The target is Exonuclease VapC9, from Thermoproteaceae.

Target sequence: MPVEYLVDASALYALAAHYDKWIKHREKLAILHLTIYEAGNALWKEARLGRVDWAAASRHLKKVLSSFKVLEDPPLDEVLRVAVERGLTFYDASYAYVAESSGLVLVTQDRELLAKTKGAIDVETLLVRLAAQ

Starting binder sequence: MTREELEKKLEELKENGTEEEIKNVKADLKYLDMKEFIKENKGKYTKEDLEIAKHILVFFIRSGASPKDLFDYMVENKDEFLKELEKDD

Folding the sequences together gives this model.
Amino acid sequence: MPVEYLVDASALYALAAHYDKWIKHREKLAILHLTIYEAGNALWKEARLGRVDWAAASRHLKKVLSSFKVLEDPPLDEVLRVAVERGLTFYDASYAYVAESSGLVLVTQDRELLAKTKGAIDVETLLVRLAAQ
Amino acid sequence: MTREELEKKLEELKENGTEEEIKNVKADLKYLDMKEFIKENKGKYTKEDLEIAKHILVFFIRSGASPKDLFDYMVENKDEFLKELEKDD
């Protein structure tokens, strides 16, 4: 089965509470290398604040991240074009560009990115679609 | 920081904050929501439930879902969470 969905960091976090609903479909789901850095940095910030044990939390994060295929990084100039033309950050534009250029459905909880990426859906919609398969 | 201080900081960041700064303040607000929810529901969750939540906190405070919905889901699927947290891939 080819990859069908690109998951951003916001969607990744939301999917963690629904592991049983998406794990059997993991071959259809991808992330970027950027996603790994975003999630790792989020974990680091919560650990700095004393809110989590980083060693225990990192094992779960690693397991979740390893469930996804990791796509090749997009070209800088194409991402910049999307960012400038749509008024997105470079990070959000990376997701929009990769999804659109690869014919994938972007999955995000970010309302601006949903509005500015062709065919993007939220996690609730993804889970409904996966349940129908 | 208090909820009022965080909300004021979020308003200030609307003018000149980075996307990361805004996301972090929103996560701090969600963390407070979770602490308040736990306090208001004292006795509803076991020590084990709270320990699992502590280990996956980053997902909860950044997911956008309510604390109730996430805790209800976590409790309903606790055995699977424990299995995934305890075992290597």
């Amino acid at each position: 089965m080819p990859v069908e969905y690109l998951v951003d960091a916001s969607a990744l976090y939301a999917l963690a509470a629904h592991y049983d609903k998406w794990i059997k479909h993991r071959e259809k789901l991808a992330i970027l290398h950027l996603t790994i850095y975003e999630a790792g940095n989020a974990l680091w910030k919560e650990a700095r604040l004393g809110r989590v044990d980083w060693a225990a939390a990192s094992r779960h994060l690693k397991k979740v991240l390893s469930s996804f295929k990791v796509l090749e990084d997009p070209p800088l100039d194409e991402v910049l074009r999307v960012a400038v033309e749509r008024g997105l950050t470079f990070y959000d534009a990376s997701y929009a560009y990769v999804a659109e250029s690869s014919g994938l459905v972007l999955v995000t909880q970010d309302r601006e990115l949903l509005a500015k990426t062709k065919g993007a859906i939220d996690v609730e919609t993804l889970l409904v679609r996966l349940a129908a398969q | 920081m208090t909820r009022e201080e965080l909300e004021k900081k979020l308003e200030e960041l609307k003018e000149n904050g980075t996307e990361e700064e805004i996301k972090n303040v929103k996560a701090d607000l969600k963390y407070l929501d979770m602490k308040e929810f736990i306090k208001e529901n004292k006795g509803k969750y076991t020590k084990e439930d709270l320990e699992i939540a502590k280990h996956i906190l980053v997902f909860f405070i950044r997911s956008g879902a309510s604390p109730k919905d996430l805790f209800d889901y976590m409790v309903e699927n606790k055995d699977e969470f424990l299995k995934e947290l305890e075992k290597d891939d």

Every structure and every verdict on binding here comes from computation; nothing has been measured at the bench.

The first variant carries two replacements in the binder's helix 4, L70F and Y73W. Leu70 has no steady contact with the target. Tyr73 lies against the target's Ala17 and His18. One aromatic ring replaces another at 73, and a ring arrives at 70. Is there any binding penalty?

Result: None predicted, and no bonus either, so the starting design stays the current lead. Trp73 still rests on Ala17 and now hydrogen-bonds to that residue's backbone and to the target's Asp20, but it leaves His18. Phe70 finds nothing steady, and the binder's Glu84 loses its salt bridge with the target's Lys63. Perhaps these gains and losses cancel.

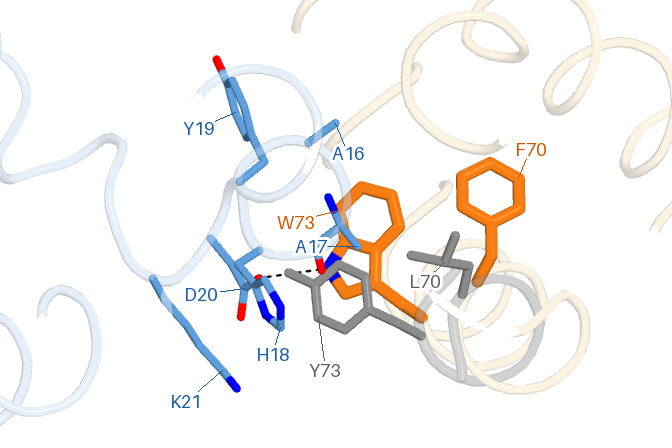
L70F and Y73W near the target's Ala17, His18 and Asp20; old side chains gray, new ones orange, target residues blue. Each close-up shows one of several predicted models, with close polar atoms joined by dashes; some don't hold up in repeat predictions, and the text doesn't count them.

Next, a variant with K54R in helix 3. Lys54 only grazes the target's Arg51 and Val52. The replacement keeps the positive charge and changes the group that carries it. Is it worth making?

Result: Probably, yes. A plain gain in binding is predicted, and K54R joins the current lead. The contacts don't explain why. Arg54 grazes the same two residues, and some contacts elsewhere disappear, including the binder's Glu19 hydrogen bond to the target's Thr89.

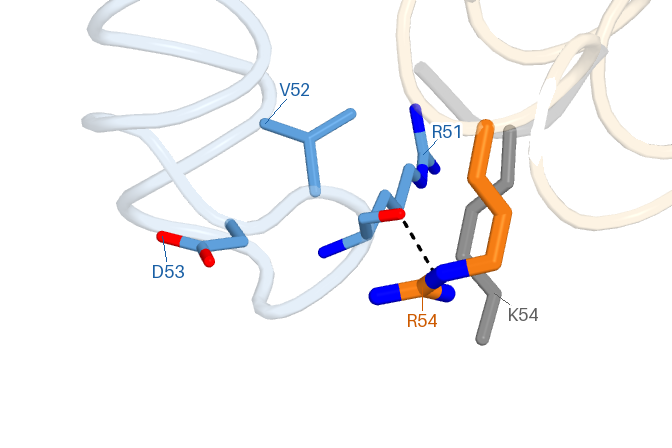
K54R beside the target's Arg51 and Val52.

Now consider V58F, in the middle of helix 3. Val58 is a small, greasy side chain lying against the target's Ala42. Phenylalanine is greasy too, but much bulkier. Is the binder with V58F weaker or stronger?

Result: Weaker, and by a wide margin, according to the prediction. The lead stands. Yet Phe58 touches more of the target than valine does, reaching Tyr13, Leu43 and Glu46 as well as Ala42. Meanwhile the binder's Leu57 comes off the target's Arg51. A likely reading is that the ring is too large for this spot, so extra contact comes at a cost.

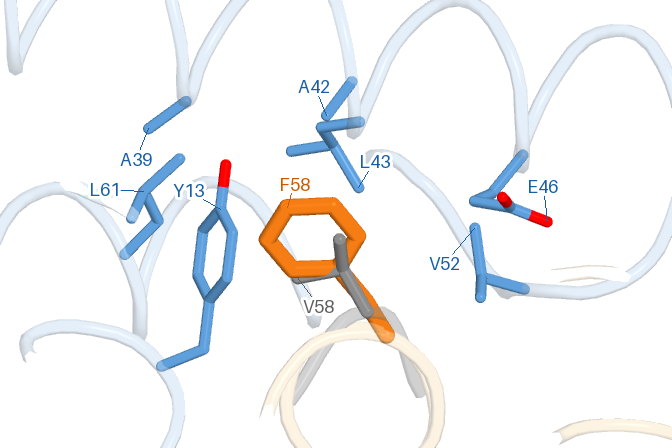
V58F among the target's Tyr13, Ala42, Leu43 and Glu46.

The next variant pairs E20D in helix 2 with K87E in helix 4. The binder's Glu20 hydrogen-bonds to the target's Asn41; Lys87 has no steady contact. Aspartate keeps the negative charge on a shorter side chain, while K87E reverses a charge. Do they improve binding, or are they a liability?

Result: Neither; the pair is predicted to be neutral, and the lead is unchanged. The binder's new Asp20 loses the bond to Asn41, plausibly because it is shorter, and Glu87 touches nothing steadily. The Asn41 bond may matter little, though K87E could be masking a small loss.

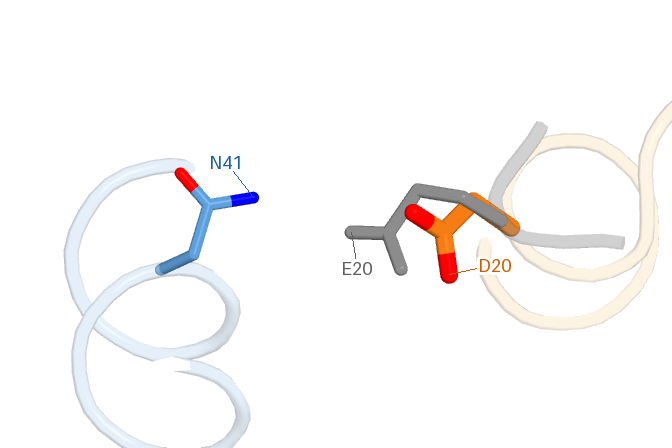
E20D facing the target's Asn41.

What about R62N, together with D89Y? Arg62, near the end of helix 3, lies over the target's Tyr13 and Ala42 and forms a salt bridge with Glu46, despite having the target's positively charged Lys45 nearby. Asp89, at the chain's end, has no steady contact. Should we expect this variant to keep, gain or lose binding?

Result: It is likely to lose binding, and heavily, by this prediction. Neither replacement is kept. The modelled complex is too uncertain for its new contacts to be read. Asparagine has no charge to offer Glu46, which may be part of the trouble, but D89Y changes at the same time and the blame can't be divided.

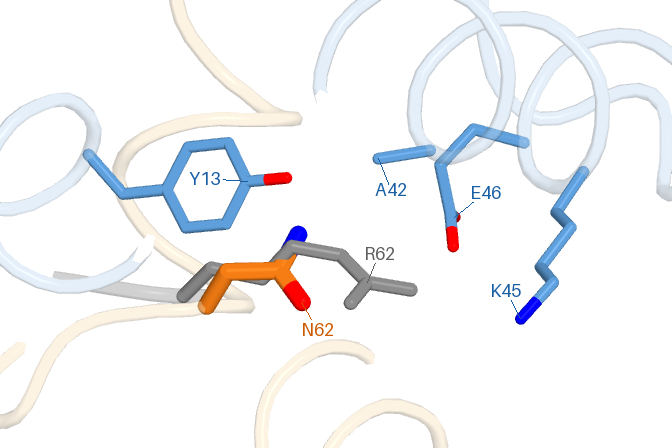
R62N near the target's Tyr13, Ala42, Lys45 and Glu46.

Another pair: I56M in helix 3 and E76K in helix 4. Ile56 sits on the target's His60, and Glu76 has no steady contact. The first swaps one greasy side chain for a more flexible one; the second turns a negative charge positive. Which word fits this variant's binding, stronger or weaker?

Result: Stronger, by a plain margin, is the prediction. Both replacements enter the current lead. Met56 still covers His60, and Lys76 makes no steady contact. Elsewhere, Val58 settles on the target's Glu46 and Tyr73 hydrogen-bonds to the backbone of Asp20, while the binder's Asp88 leaves Arg59. These contacts don't show which replacement helps.

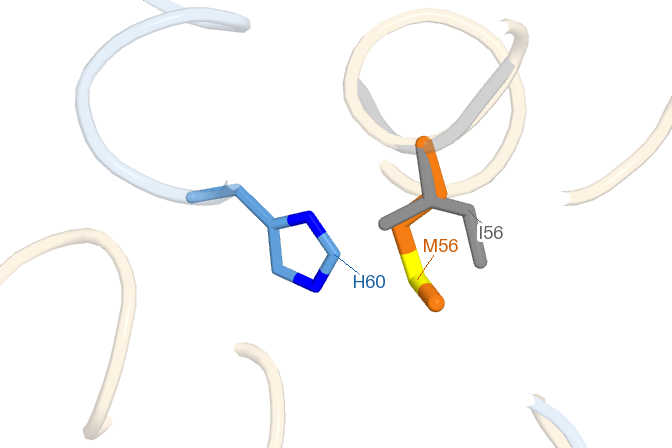
I56M against the target's His60.

L85I exchanges two greasy side chains of equal size but different shape. Leu85, late in helix 4, only brushes the target's Ala56, Arg59 and His60. Does the replacement carry any binding penalty?

Result: None is predicted, and no bonus either; leucine stays. Ile85 has no steady contact at all. Since leucine's own contact is so light, there is probably little to lose.

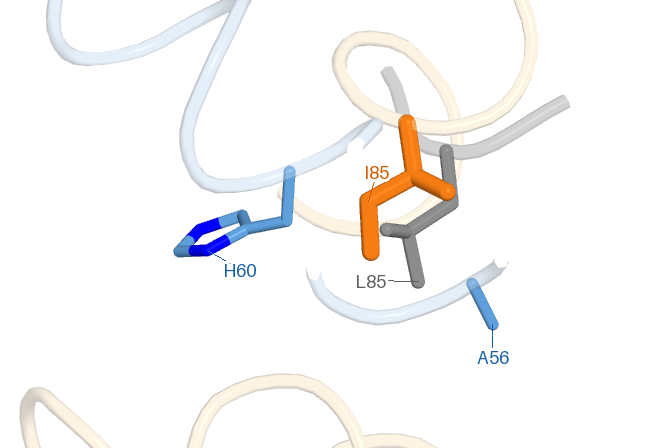
L85I near the target's Ala56 and His60.

Back to position 73, now with Y73K. In the current lead, Tyr73 lies on the target's Ala17 and His18, and hydrogen-bonds to Asp20 and to the backbone of Tyr19 and Asp20. Lysine gives up the ring for a flexible, positive chain. Worth it?

Result: Not for binding; no change is expected, and tyrosine stays. Lys73 keeps Ala17 but loses the hydrogen bonds and comes near the target's Lys21, a like charge. In return, the binder's Leu70 reaches Ala17 and Glu80 reaches Tyr19. These neighboring contacts may make up for what tyrosine gave.

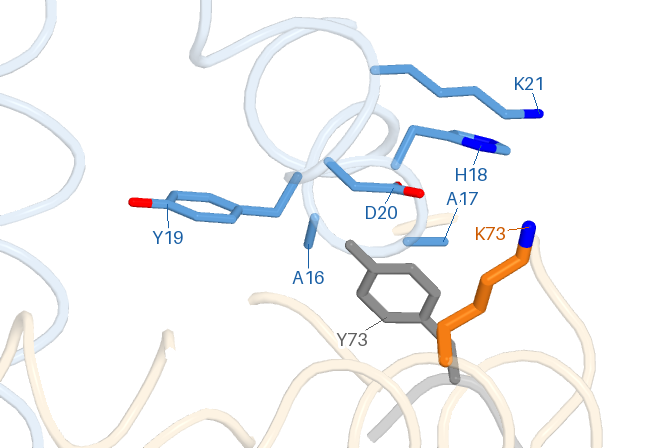
Y73K near the target's Ala17, His18, Asp20 and Lys21.

R62H tests position 62 alone. Arg62 still spans the target's Tyr13 and Ala42 and holds its salt bridge with Glu46. Histidine is shorter and usually uncharged. Is the binder with R62H weaker or stronger?

Result: Weaker, with a large loss predicted, so arginine remains. His62 keeps Tyr13 and Ala42 and even hydrogen-bonds to Glu46, but the salt bridge is gone. The likely reason is that a hydrogen bond is a poor substitute for a full charge pair here.

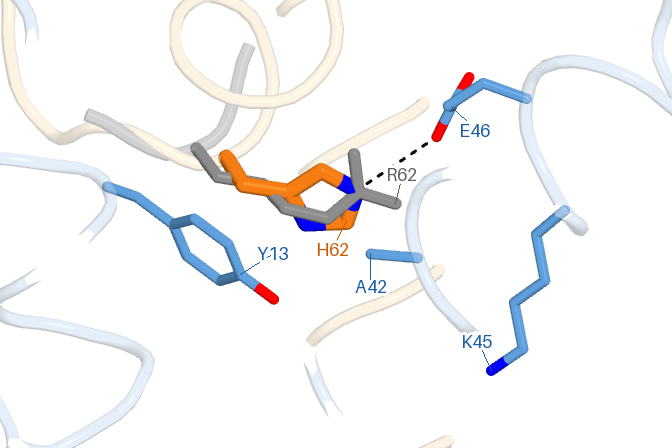
R62H near the target's Tyr13, Ala42 and Glu46.

Then would a side chain that keeps the charge do? This variant has R62K, along with D89N at the chain's end, where Asp89 still has no steady contact. Arg62 holds the same salt bridge and packing as before. Is the pair an improvement or a liability?

Result: It's a liability, and a large one, in the prediction; the lead is kept. Lys62 stays on Tyr13 but loses both Ala42 and the salt bridge with Glu46. Positive charge alone seems not to be enough, although D89N may contribute to the loss.

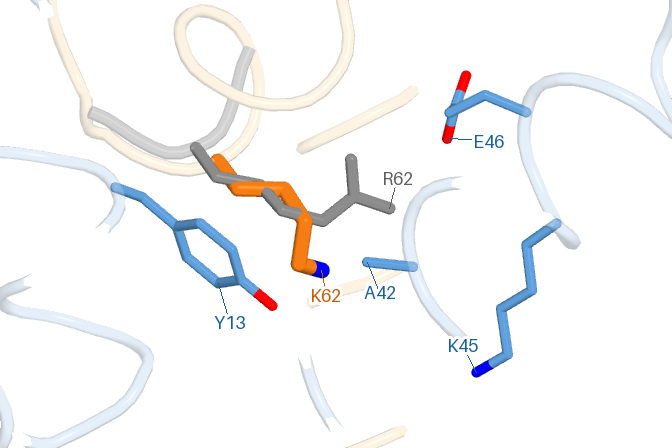
R62K near the target's Tyr13, Ala42 and Glu46.

Position 73 again, this time with Y73S. Tyrosine's packing on Ala17 and His18 and its hydrogen bonds around the target's Asp20 are all at stake, and serine is tiny by comparison. Is this variant expected to keep, gain or lose binding?

Result: It is likely to gain binding, by a plain predicted margin, and Y73S joins the current lead. Ser73 rests on Ala17 and hydrogen-bonds to its backbone. Around it, the binder's Leu70 reaches Ala17, Asn77 reaches Tyr19, and Lys76 forms a salt bridge with Asp20. Perhaps the small side chain leaves its neighbors room to do more, which the bulkier tryptophan and lysine do not.

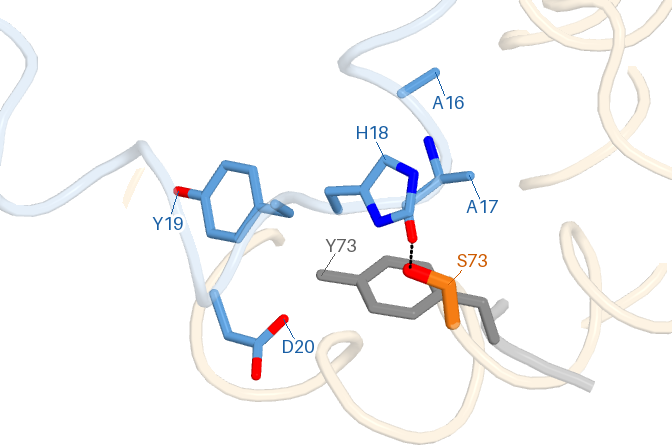
Y73S near the target's Ala17, His18, Tyr19 and Asp20.

V58F returns, now in a changed binder. Val58 currently touches the target's Tyr13, Ala42, Leu43 and Glu46. Pick the word for this variant's binding: stronger or weaker?

Result: Weaker, again by a wide predicted margin, and valine stays. Phe58 keeps all of those contacts and adds Leu61, so missing contact is not the explanation. Excess bulk remains the likeliest one, as it was in the earlier background.

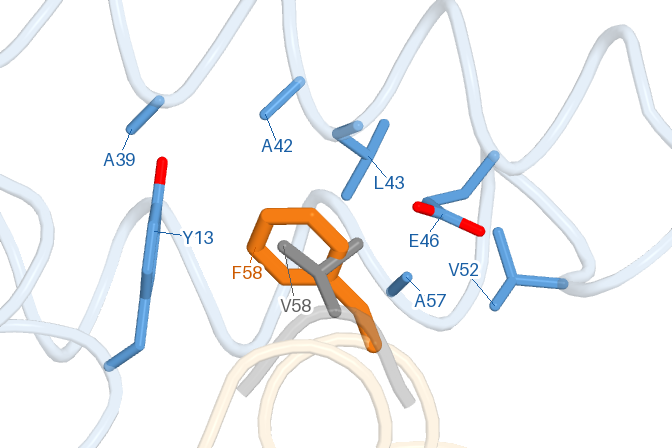
V58F among the target's Tyr13, Ala42, Leu43 and Glu46.

N77I puts a greasy side chain in helix 4 where a polar one stands. Asn77 lies against the target's Tyr19 and Asp20. Is there a binding penalty?

Result: Yes, a plain penalty is predicted, and asparagine is kept. Ile77 holds on to Tyr19 but loses Asp20, and the binder's Glu80 also lets go of Tyr19. A greasy side chain is probably a poor neighbor for the charged Asp20.

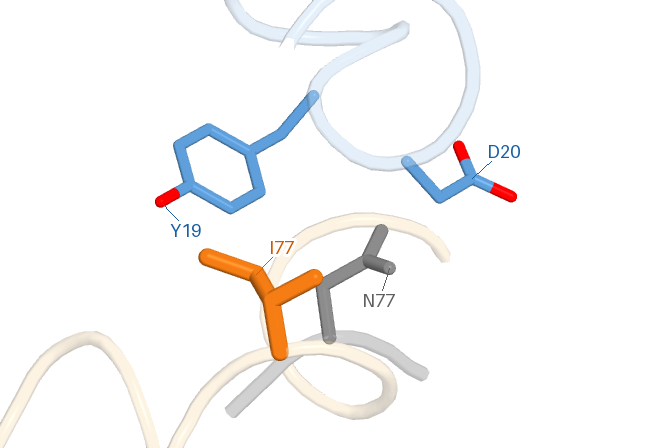
N77I beside the target's Tyr19 and Asp20.

Two valines come next: S63V, in the loop after helix 3, and E84V, in helix 4. Ser63 just touches the target's Tyr13 and Ala14. Glu84 forms a salt bridge with Arg26, and its backbone hydrogen-bonds to Lys63. Are the valines worth adding?

Result: Probably not; binding is predicted to fall a long way, and neither is kept. Val63 packs more firmly on Tyr13 and Ala14, and Val84 covers Tyr19, His60 and Lys63. But the salt bridge to Arg26 goes, as does the one between the binder's Lys76 and the target's Asp20. Lost charge pairing may outweigh the added greasy contact, though the two replacements can't be separated.

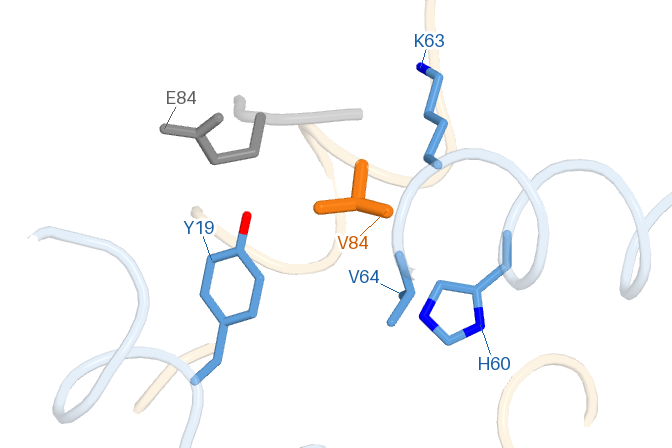
E84V near the target's Tyr19, His60 and Lys63, with the old binder laid onto the new pose.

E80A trims a side chain in helix 4. Glu80 lies against the target's Tyr19, and alanine removes both its length and its charge. Weaker or stronger?

Result: Neither, according to the prediction, and glutamate stays. Ala80 only skims Tyr19, so glutamate's contact there seems to add little.

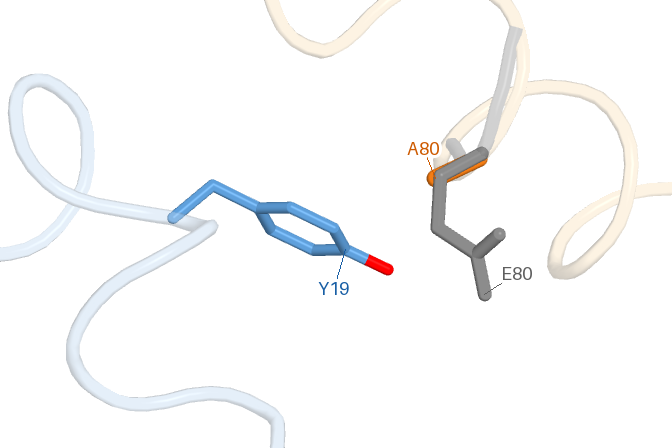
E80A beside the target's Tyr19.

Now E19K in helix 2, joined by F81W in helix 4. Glu19 sits near the target's Asp92, Asp110 and Glu112, all negative like itself. Phe81 lies on Tyr19 and His60. One replacement reverses a charge; the other enlarges a ring. Do they improve binding, or are they a liability?

Result: They improve it, by a plain predicted margin, and both are carried forward. Lys19 forms salt bridges with all three acids. Trp81 keeps Tyr19 and His60, extends to Lys63 and Val64, and hydrogen-bonds to His60. Opposite charges and a broader aromatic surface both make sense here, but how much each contributes is unknown.

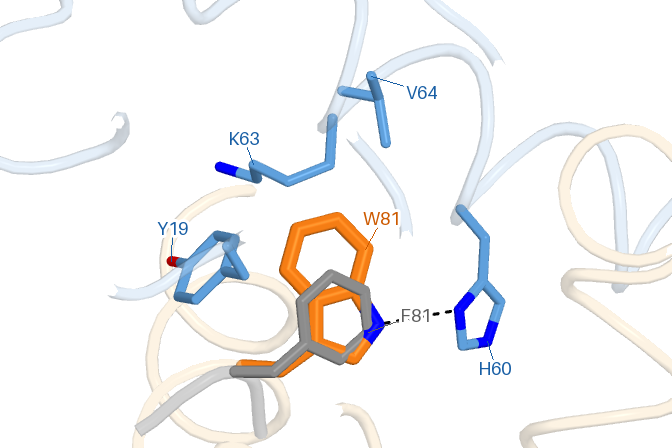
F81W near the target's Tyr19, His60, Lys63 and Val64.

That variant is the best of all. It carries E19K, K54R, I56M, Y73S, E76K and F81W, and is predicted to bind far more strongly than the starting design.

Final binder sequence: MTREELEKKLEELKENGTKEEIKNVKADLKYLDMKEFIKENKGKYTKEDLEIARHMLVFFIRSGASPKDLFDSMVKNKDEWLKELEKDD

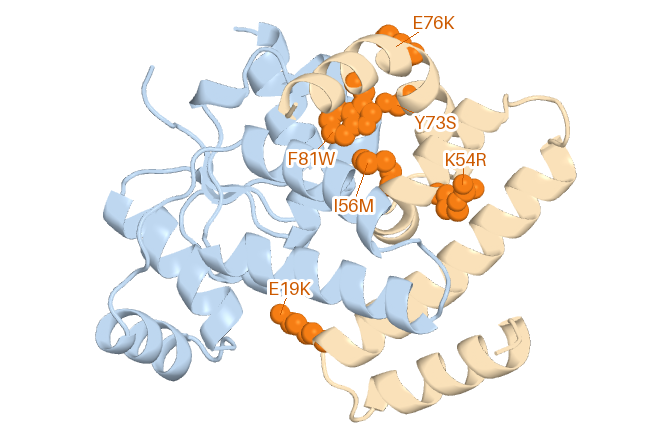
The whole final complex, target pale blue and binder pale orange, with side chains that differ from the start as orange spheres.

So what does this target want from a binder? The predictions favor a helix 3 that keeps arginine at 62, paired with the target's Glu46; histidine alone fails there, and lysine and asparagine fail in company with other changes. They favor a compact valine at 58, since phenylalanine costs binding in both backgrounds despite touching more. Along helix 4, they favor a small serine at 73, where larger side chains do no better than tyrosine, and a polar asparagine at 77 rather than isoleucine. Lysine at 76 can pair with the target's Asp20, though it enters alongside I56M.

Near the target's acidic Asp92, Asp110 and Glu112, a positive side chain at 19 looks sensible, and a broad aromatic at 81 suits Tyr19 and His60; those two are tested only together. Positions 80 and 85 tolerate the changes tried. What the predictions advise against is bulk at 58, the loss of arginine's charge pair at 62, and a greasy side chain beside Asp20. More contact, by itself, is no promise of better binding.